Client: The target is YoeB, a putative bacterial mRNA interferase. What is the site like?

Consultant: It combines an N-terminal strand with neighbouring helices, offering backbone hydrogen bonds, hydrophobic side chains and lysines.

Client: My binder is a nanobody, and I number both chains sequentially, without an antibody scheme.

Target: MMYSLEFTSSAIEDLKWLKKTDQNAYKKVQKLLLELIEHPTTGTGKPELKKYNLSGLYSRRITQKHRLVYQINGETVNVLVLSAAGHYDDK

Starting nanobody: QVQLVESGGGMVQPGGSLRLSCAASGFTFSDYFMAWVRRAPGKGPEWVSTISEVIDMIYYADSVKGRFTISRDNAKNTLYLQMNSLKPEDTALYYCARARGIFPPDSISGLDYWGQGTQVTVSS

How do they meet?

Consultant: All the structures and binding outcomes here are computational estimates, and none has been measured. The binder's CDR1 reaches target Phe7 and Lys16, CDR2 lies against the helices, and CDR3 meets the strand at target Ser4. This design is our first running best.

Client: What does Pro105Leu do? That CDR3 proline only grazes target Met2.

Consultant: Predicted binding is about the same, so the running best stands. The leucine packs against Met2, and binder Pro104 gains target Met2 and Tyr3, but these extra contacts bring no evident benefit.

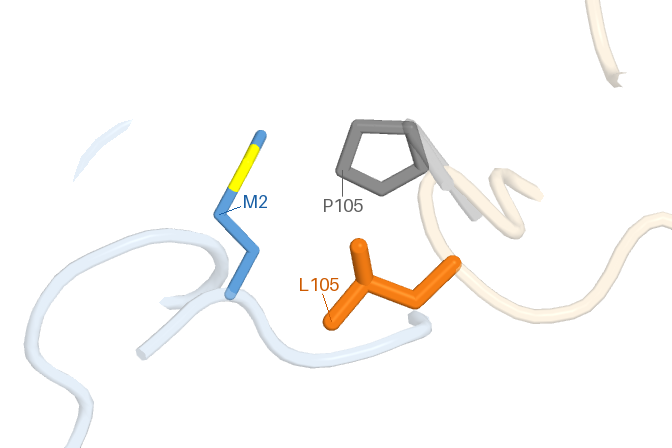
Pro105Leu beside target Met2, with the old binder laid onto the new pose, the old side chain gray, the new one orange and the target blue. Here and below, any dashes link polar atoms that lie close in one sampled model; the description keeps to bonds found in a majority of the models.

Client: And Val54Ile + Ile102Leu? In CDR2, Val54 touches target Ile12 and Leu15 and has a backbone hydrogen bond to Tyr26. In CDR3, Ile102 brushes target Leu5.

Consultant: This variant is predicted to bind more weakly and is dropped. Ile54 adds target Lys16, Leu102 pairs backbones with Leu5, and binder Pro104 gains target Met2 and Tyr3. The contacts don't explain the decline.

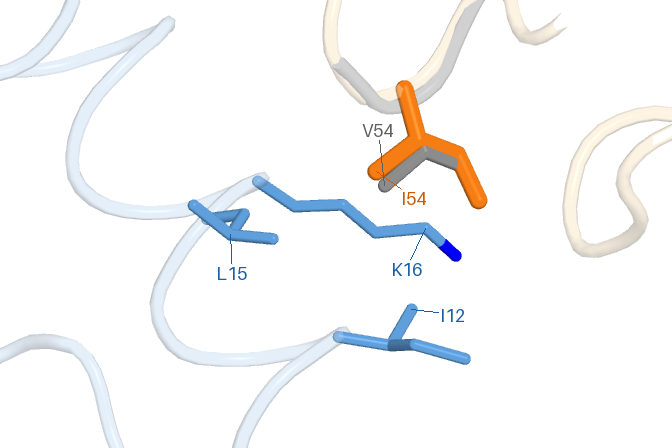
Val54Ile with target Ile12, Leu15 and Lys16.

Client: What about Asp31Asn + Ile55Val? Asp31 in CDR1 forms a salt bridge with target Lys16. Ile55 in CDR2 rests on target Leu15 and Leu33, with a backbone hydrogen bond to Gln30.

Consultant: By the model, it is far less likely to bind than the running best. No reliable pose emerges. Losing either the charge or some hydrophobic bulk could matter, and this pair can't separate them.

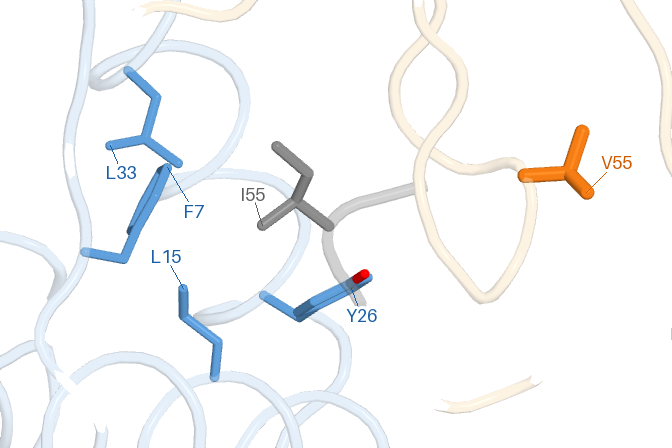
Ile55Val laid onto the earlier pose, with target Phe7, Leu15, Tyr26 and Leu33.

Client: How does Asp56Ile fare? This CDR2 aspartate has a salt bridge to target Lys19, plus packing and hydrogen bonds with Tyr26.

Consultant: It is predicted to bind far more weakly, and the binder can't be placed with confidence. A hydrocarbon side chain offers neither charge nor hydrogen bonding, which probably suits these polar partners poorly.

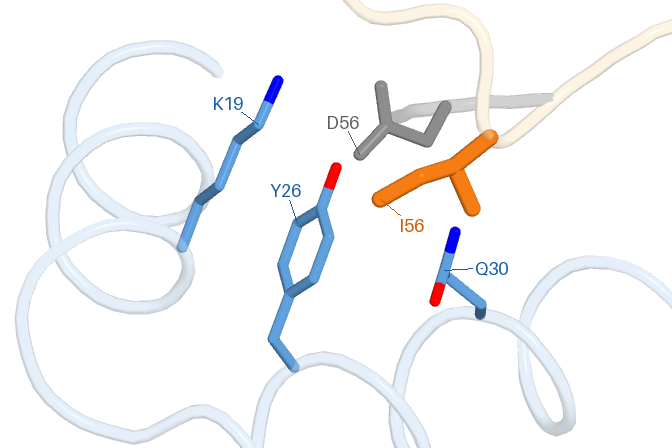
Asp56Ile laid onto the earlier pose, with target Lys19, Tyr26 and Gln30.

Client: And Ile55Met, replacing the isoleucine that sits on target Leu15 and Leu33?

Consultant: The model makes binding far less likely, so isoleucine stays. There is no dependable pose to inspect. Methionine is hydrophobic but longer and more flexible, suggesting that shape matters here.

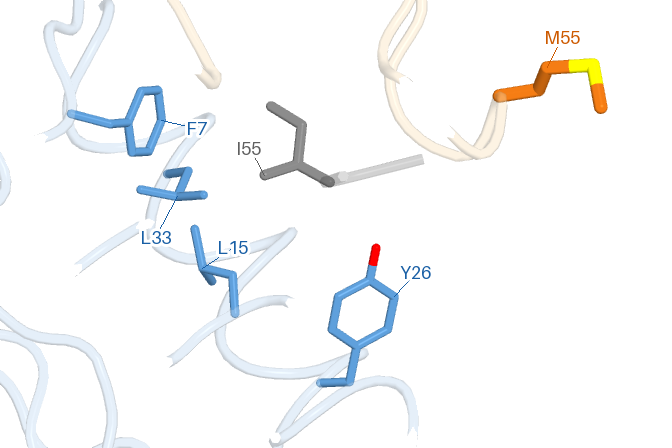
Ile55Met overlaid on the earlier pose, among target Phe7, Leu15, Tyr26 and Leu33.

Client: What of Asp56Ser, at the aspartate that engages target Lys19 and Tyr26?

Consultant: Weaker binding is predicted, so aspartate stays. Serine hydrogen-bonds to Lys19 but loses the salt bridge and the Tyr26 contacts. A small polar group seems to preserve part of aspartate's role, which isoleucine cannot.

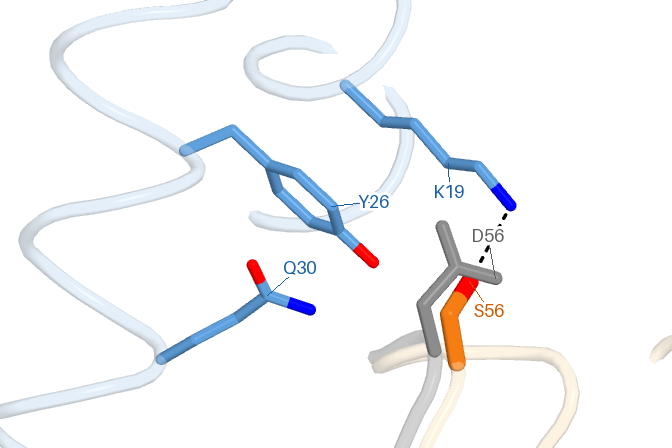
Asp56Ser with target Lys19, Tyr26 and Gln30.

Client: What does Pro104Phe do? This CDR3 proline leans on target Ser4.

Consultant: The variant is predicted to bind more tightly and becomes the running best. Phe104 packs against target Met2 and Ile37 and makes a backbone hydrogen bond to Ser4. The ring probably covers a hydrophobic patch between strand and helix, and replacing proline also frees a backbone NH for bonding.

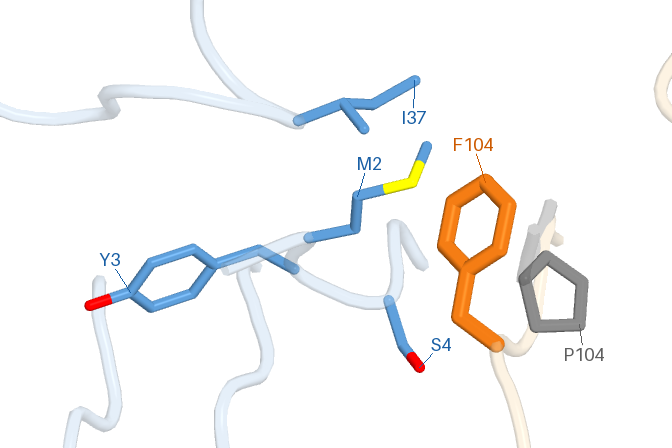
Pro104Phe with target Met2, Tyr3, Ser4 and Ile37.

Client: On that background, what about Asp31Asn alone, at the salt bridge to target Lys16?

Consultant: It is about as likely to bind, by the model, and isn't carried forward. Asn31 touches target Ile12 and hydrogen-bonds to Glu13 and Lys16. Neutral polar contacts apparently make up for the charge.

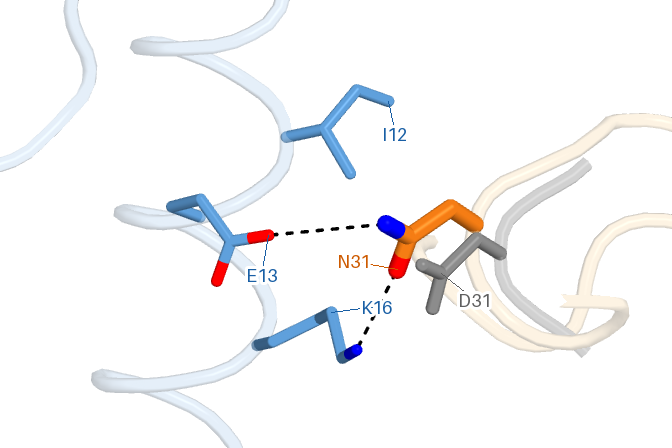
Asp31Asn with target Ile12, Glu13 and Lys16.

Client: And Ile55Val alone? The isoleucine now contacts target Phe7 and Leu33, with its backbone bond to Gln30.

Consultant: Predicted binding is far weaker than for the running best, with no trustworthy pose. Valine, one carbon smaller, may underfill this hydrophobic spot. That makes it the likelier culprit in its earlier pairing with Asp31Asn.

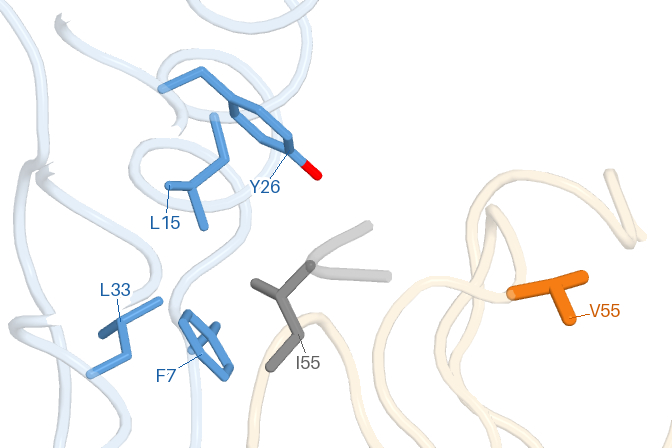
Ile55Val superimposed on the earlier pose, near target Phe7, Leu15, Tyr26 and Leu33.

Client: How about Met57Glu + Phe104Gly? Met57 in CDR2 lies against target Gln30 and Leu34, while Phe104 engages target Met2, Ile37 and Ser4.

Consultant: This pair is far less likely to bind, by the model, and its placement is uncertain. Glycine removes the ring, while glutamate brings charge near a leucine. Either could be responsible.

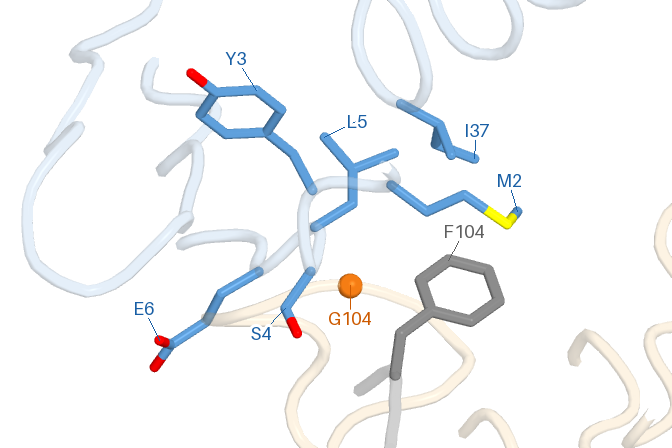
Phe104Gly laid onto the earlier pose, with target Met2 through Glu6 and Ile37.

Client: What happens with Arg100His? This CDR3 arginine pairs backbones with target Phe7 and hydrogen-bonds to Ser9.

Consultant: It is predicted to bind far more weakly, so arginine stays. No convincing pose results. The shorter histidine may miss Ser9 or disturb the loop's alignment with the strand.

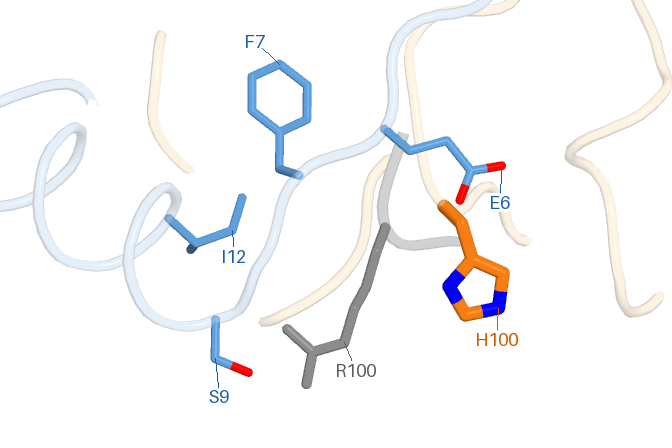
Arg100His with target Glu6, Phe7, Ser9 and Ile12.

Client: And Ser52Met + Phe104Pro? Ser52 in CDR2 has no lasting target contact, and Phe104 holds target Met2, Ile37 and Ser4.

Consultant: By the model, binding is far less likely than for the running best. Met52 finds no steady partner and Pro104 merely skims Met2, although binder Ile55 gains target Leu15. Losing the ring and its backbone bond is a plausible cause, but methionine may contribute.

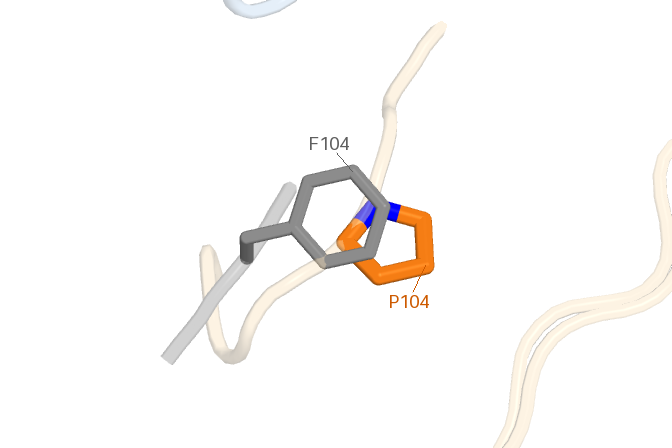
Phe104Pro, with the old binder laid onto the new pose and no target residue near enough to draw.

Client: What about Val54Ile + Phe104Pro? Val54 meets target Ile12, Leu15 and Tyr26, and Phe104 has the same partners as before.

Consultant: Far weaker binding is predicted here too. Ile54 keeps valine's contacts, while Pro104 touches target Tyr3 and Ser4 but loses Met2, Ile37 and the backbone bond. Both variants restoring proline point toward the value of Phe104, though neither isolates it.

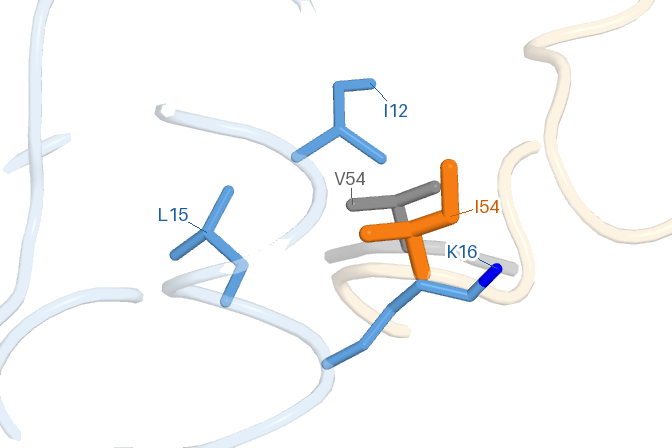
Val54Ile beside target Ile12, Leu15 and Lys16.

Client: How does Ser52Phe + Glu53Asp fare? Ser52 has no steady partner, and its neighbour Glu53 makes a backbone hydrogen bond to target Lys19.

Consultant: It is more likely to bind, by the model, and both substitutions enter the running best. Phe52 packs against target Ile12, and Asp53 keeps the backbone bond. Binder Ile55 gains target Leu15, and binder Asp56 trades its salt bridge for a hydrogen bond to target Gln30. Binder Val54 and Met57 lose target Ile12 and Leu34, respectively. Covering Ile12 with a ring may help, but the credit belongs to the pair.

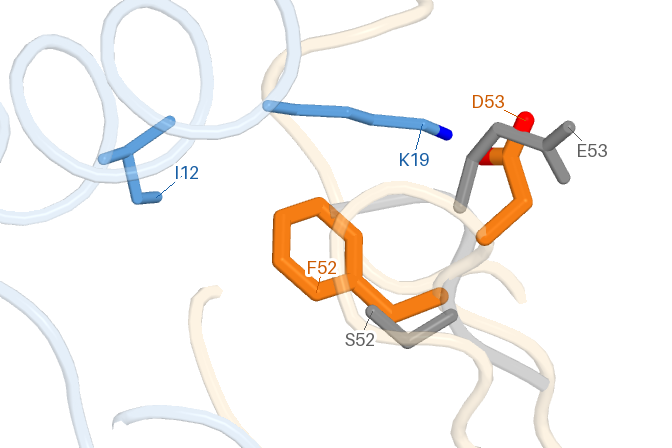
Ser52Phe + Glu53Asp with target Ile12 and Lys19.

Client: And Tyr59Phe + Phe104Tyr? Tyr59 in CDR2 hardly reaches target Leu34 and Ile37. Phe104 now contacts target Met2, Tyr3 and Ile37 and bonds to Ser4.

Consultant: The variant is predicted to bind far more weakly and is set aside. Phe59 settles onto Leu34 and Ile37, while Tyr104 keeps Met2 and Ile37 but loses Tyr3 and the Ser4 bond. Binder Arg100 loses its backbone pairing with target Phe7, and hydrogen bonds to target Lys16 and Gln30 go, although the Lys19 salt bridge returns. The added hydroxyl might push CDR3 off the strand, but either substitution could be responsible.

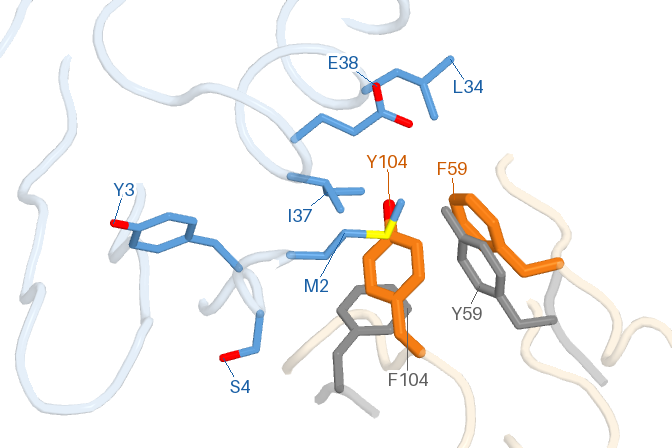
Tyr59Phe + Phe104Tyr with target Met2, Tyr3, Ser4, Leu34, Ile37 and Glu38.

Client: What of Phe52Met + Val54Ile? Phe52 covers target Ile12, and Val54 now touches target Leu15 and Lys16, with its backbone bond to Tyr26.

Consultant: The model rates it less likely to bind than the running best. Met52 has no steady contact, though binder Ile54 and Phe33 pick up Ile12. Binder Asp56 swaps its target Gln30 bond for the Lys19 salt bridge and Tyr26 packing. The ring may be missed, but every variant containing Ile54 also falls behind, so the cause is unresolved.

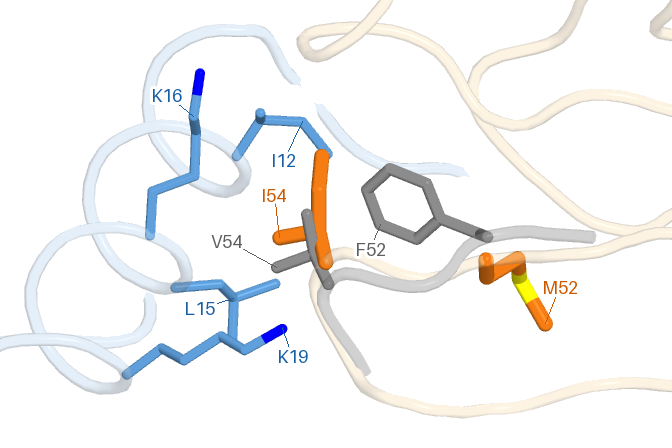
Phe52Met + Val54Ile with target Ile12, Leu15, Lys16 and Lys19.

Client: How about Val54Met + Gly101Met? Val54 has those same partners, and Gly101 in CDR3 lightly brushes target Leu5, Glu6 and Phe7.

Consultant: Binding is predicted to be far weaker, so neither is kept. With no reliable pose, crowding is only a guess, but both substitutions add bulk close to the target.

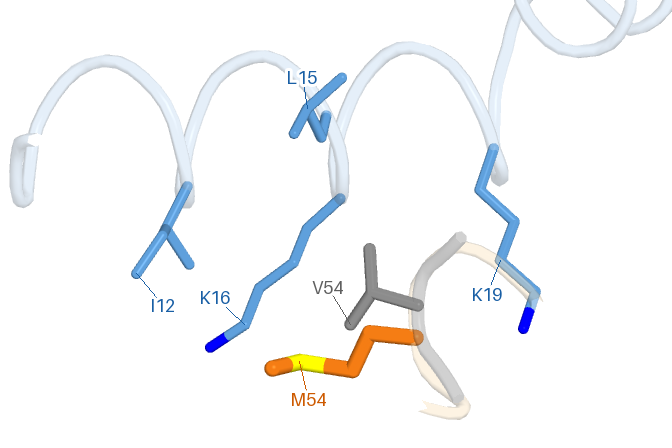
Val54Met with target Ile12, Leu15, Lys16 and Lys19.

Client: And Ile55Leu + Ser107Pro? Ile55 sits among target Phe7, Leu15 and Leu33 and bonds to Gln30. Ser107 in CDR3 makes no consistent contact.

Consultant: This variant is predicted to bind more tightly and becomes the running best. Leu55 keeps the same partners, Pro107 has no steady ones, and binder Asp56 exchanges its target Gln30 bond for the Lys19 salt bridge. Leucine retains isoleucine's size with different branching and may fit better, or proline may stiffen CDR3. Their effects can't be separated.

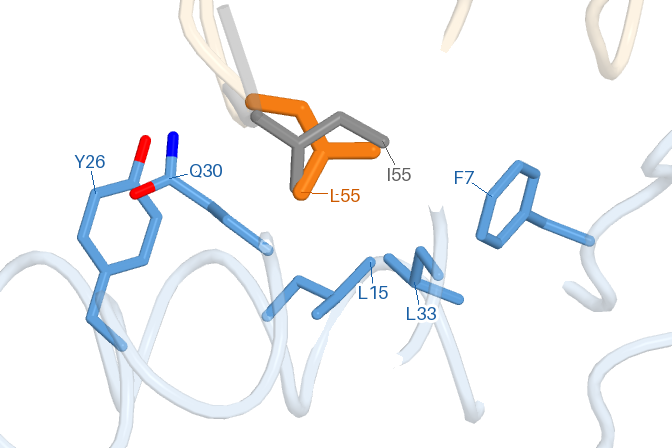
Ile55Leu with target Phe7, Leu15, Tyr26, Gln30 and Leu33.

Client: Which design is best overall?

Consultant: The one carrying Ser52Phe + Glu53Asp + Ile55Leu + Pro104Phe + Ser107Pro. By the model, it is far more likely to bind than the start, and its interface is predicted with confidence.

Final nanobody: QVQLVESGGGMVQPGGSLRLSCAASGFTFSDYFMAWVRRAPGKGPEWVSTIFDVLDMIYYADSVKGRFTISRDNAKNTLYLQMNSLKPEDTALYYCARARGIFFPDPISGLDYWGQGTQVTVSS

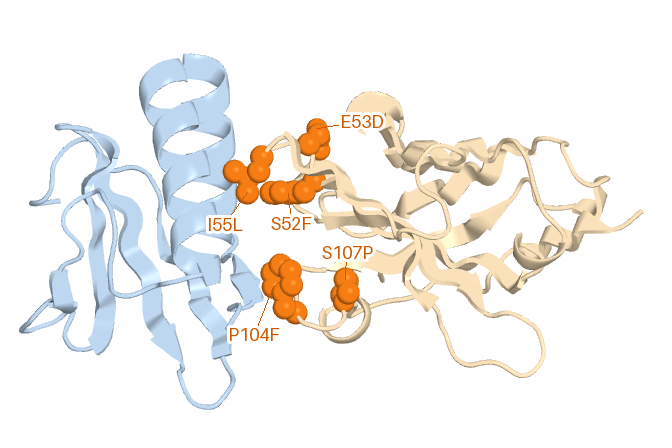
The final complex, with the target pale blue, the binder pale orange and side chains that differ from the start as orange spheres.

Client: So what does this target want from a binder?

Consultant: Along the strand, the predictions favor backbone hydrogen bonds from binder Arg100, Ile102 and Phe104 to target Phe7, Leu5 and Ser4, respectively. Phenylalanine at 104, covering target Met2 and Ile37, is the only gain traced to a single substitution.

Against the helices, they favor a branched hydrophobe of leucine's size at binder position 55 and aspartate at 56, facing target Lys19 and Tyr26. Binder Phe52, Asp53, Pro107 and a compact Val54 have support only from paired substitutions, while position 31 accepts aspartate or asparagine.

In the binder, the predictions argue against valine or methionine at 55, isoleucine or serine at 56, and histidine at 100. With less certainty, they also discourage adding bulk at 54 or 101 and replacing Phe104, even with tyrosine.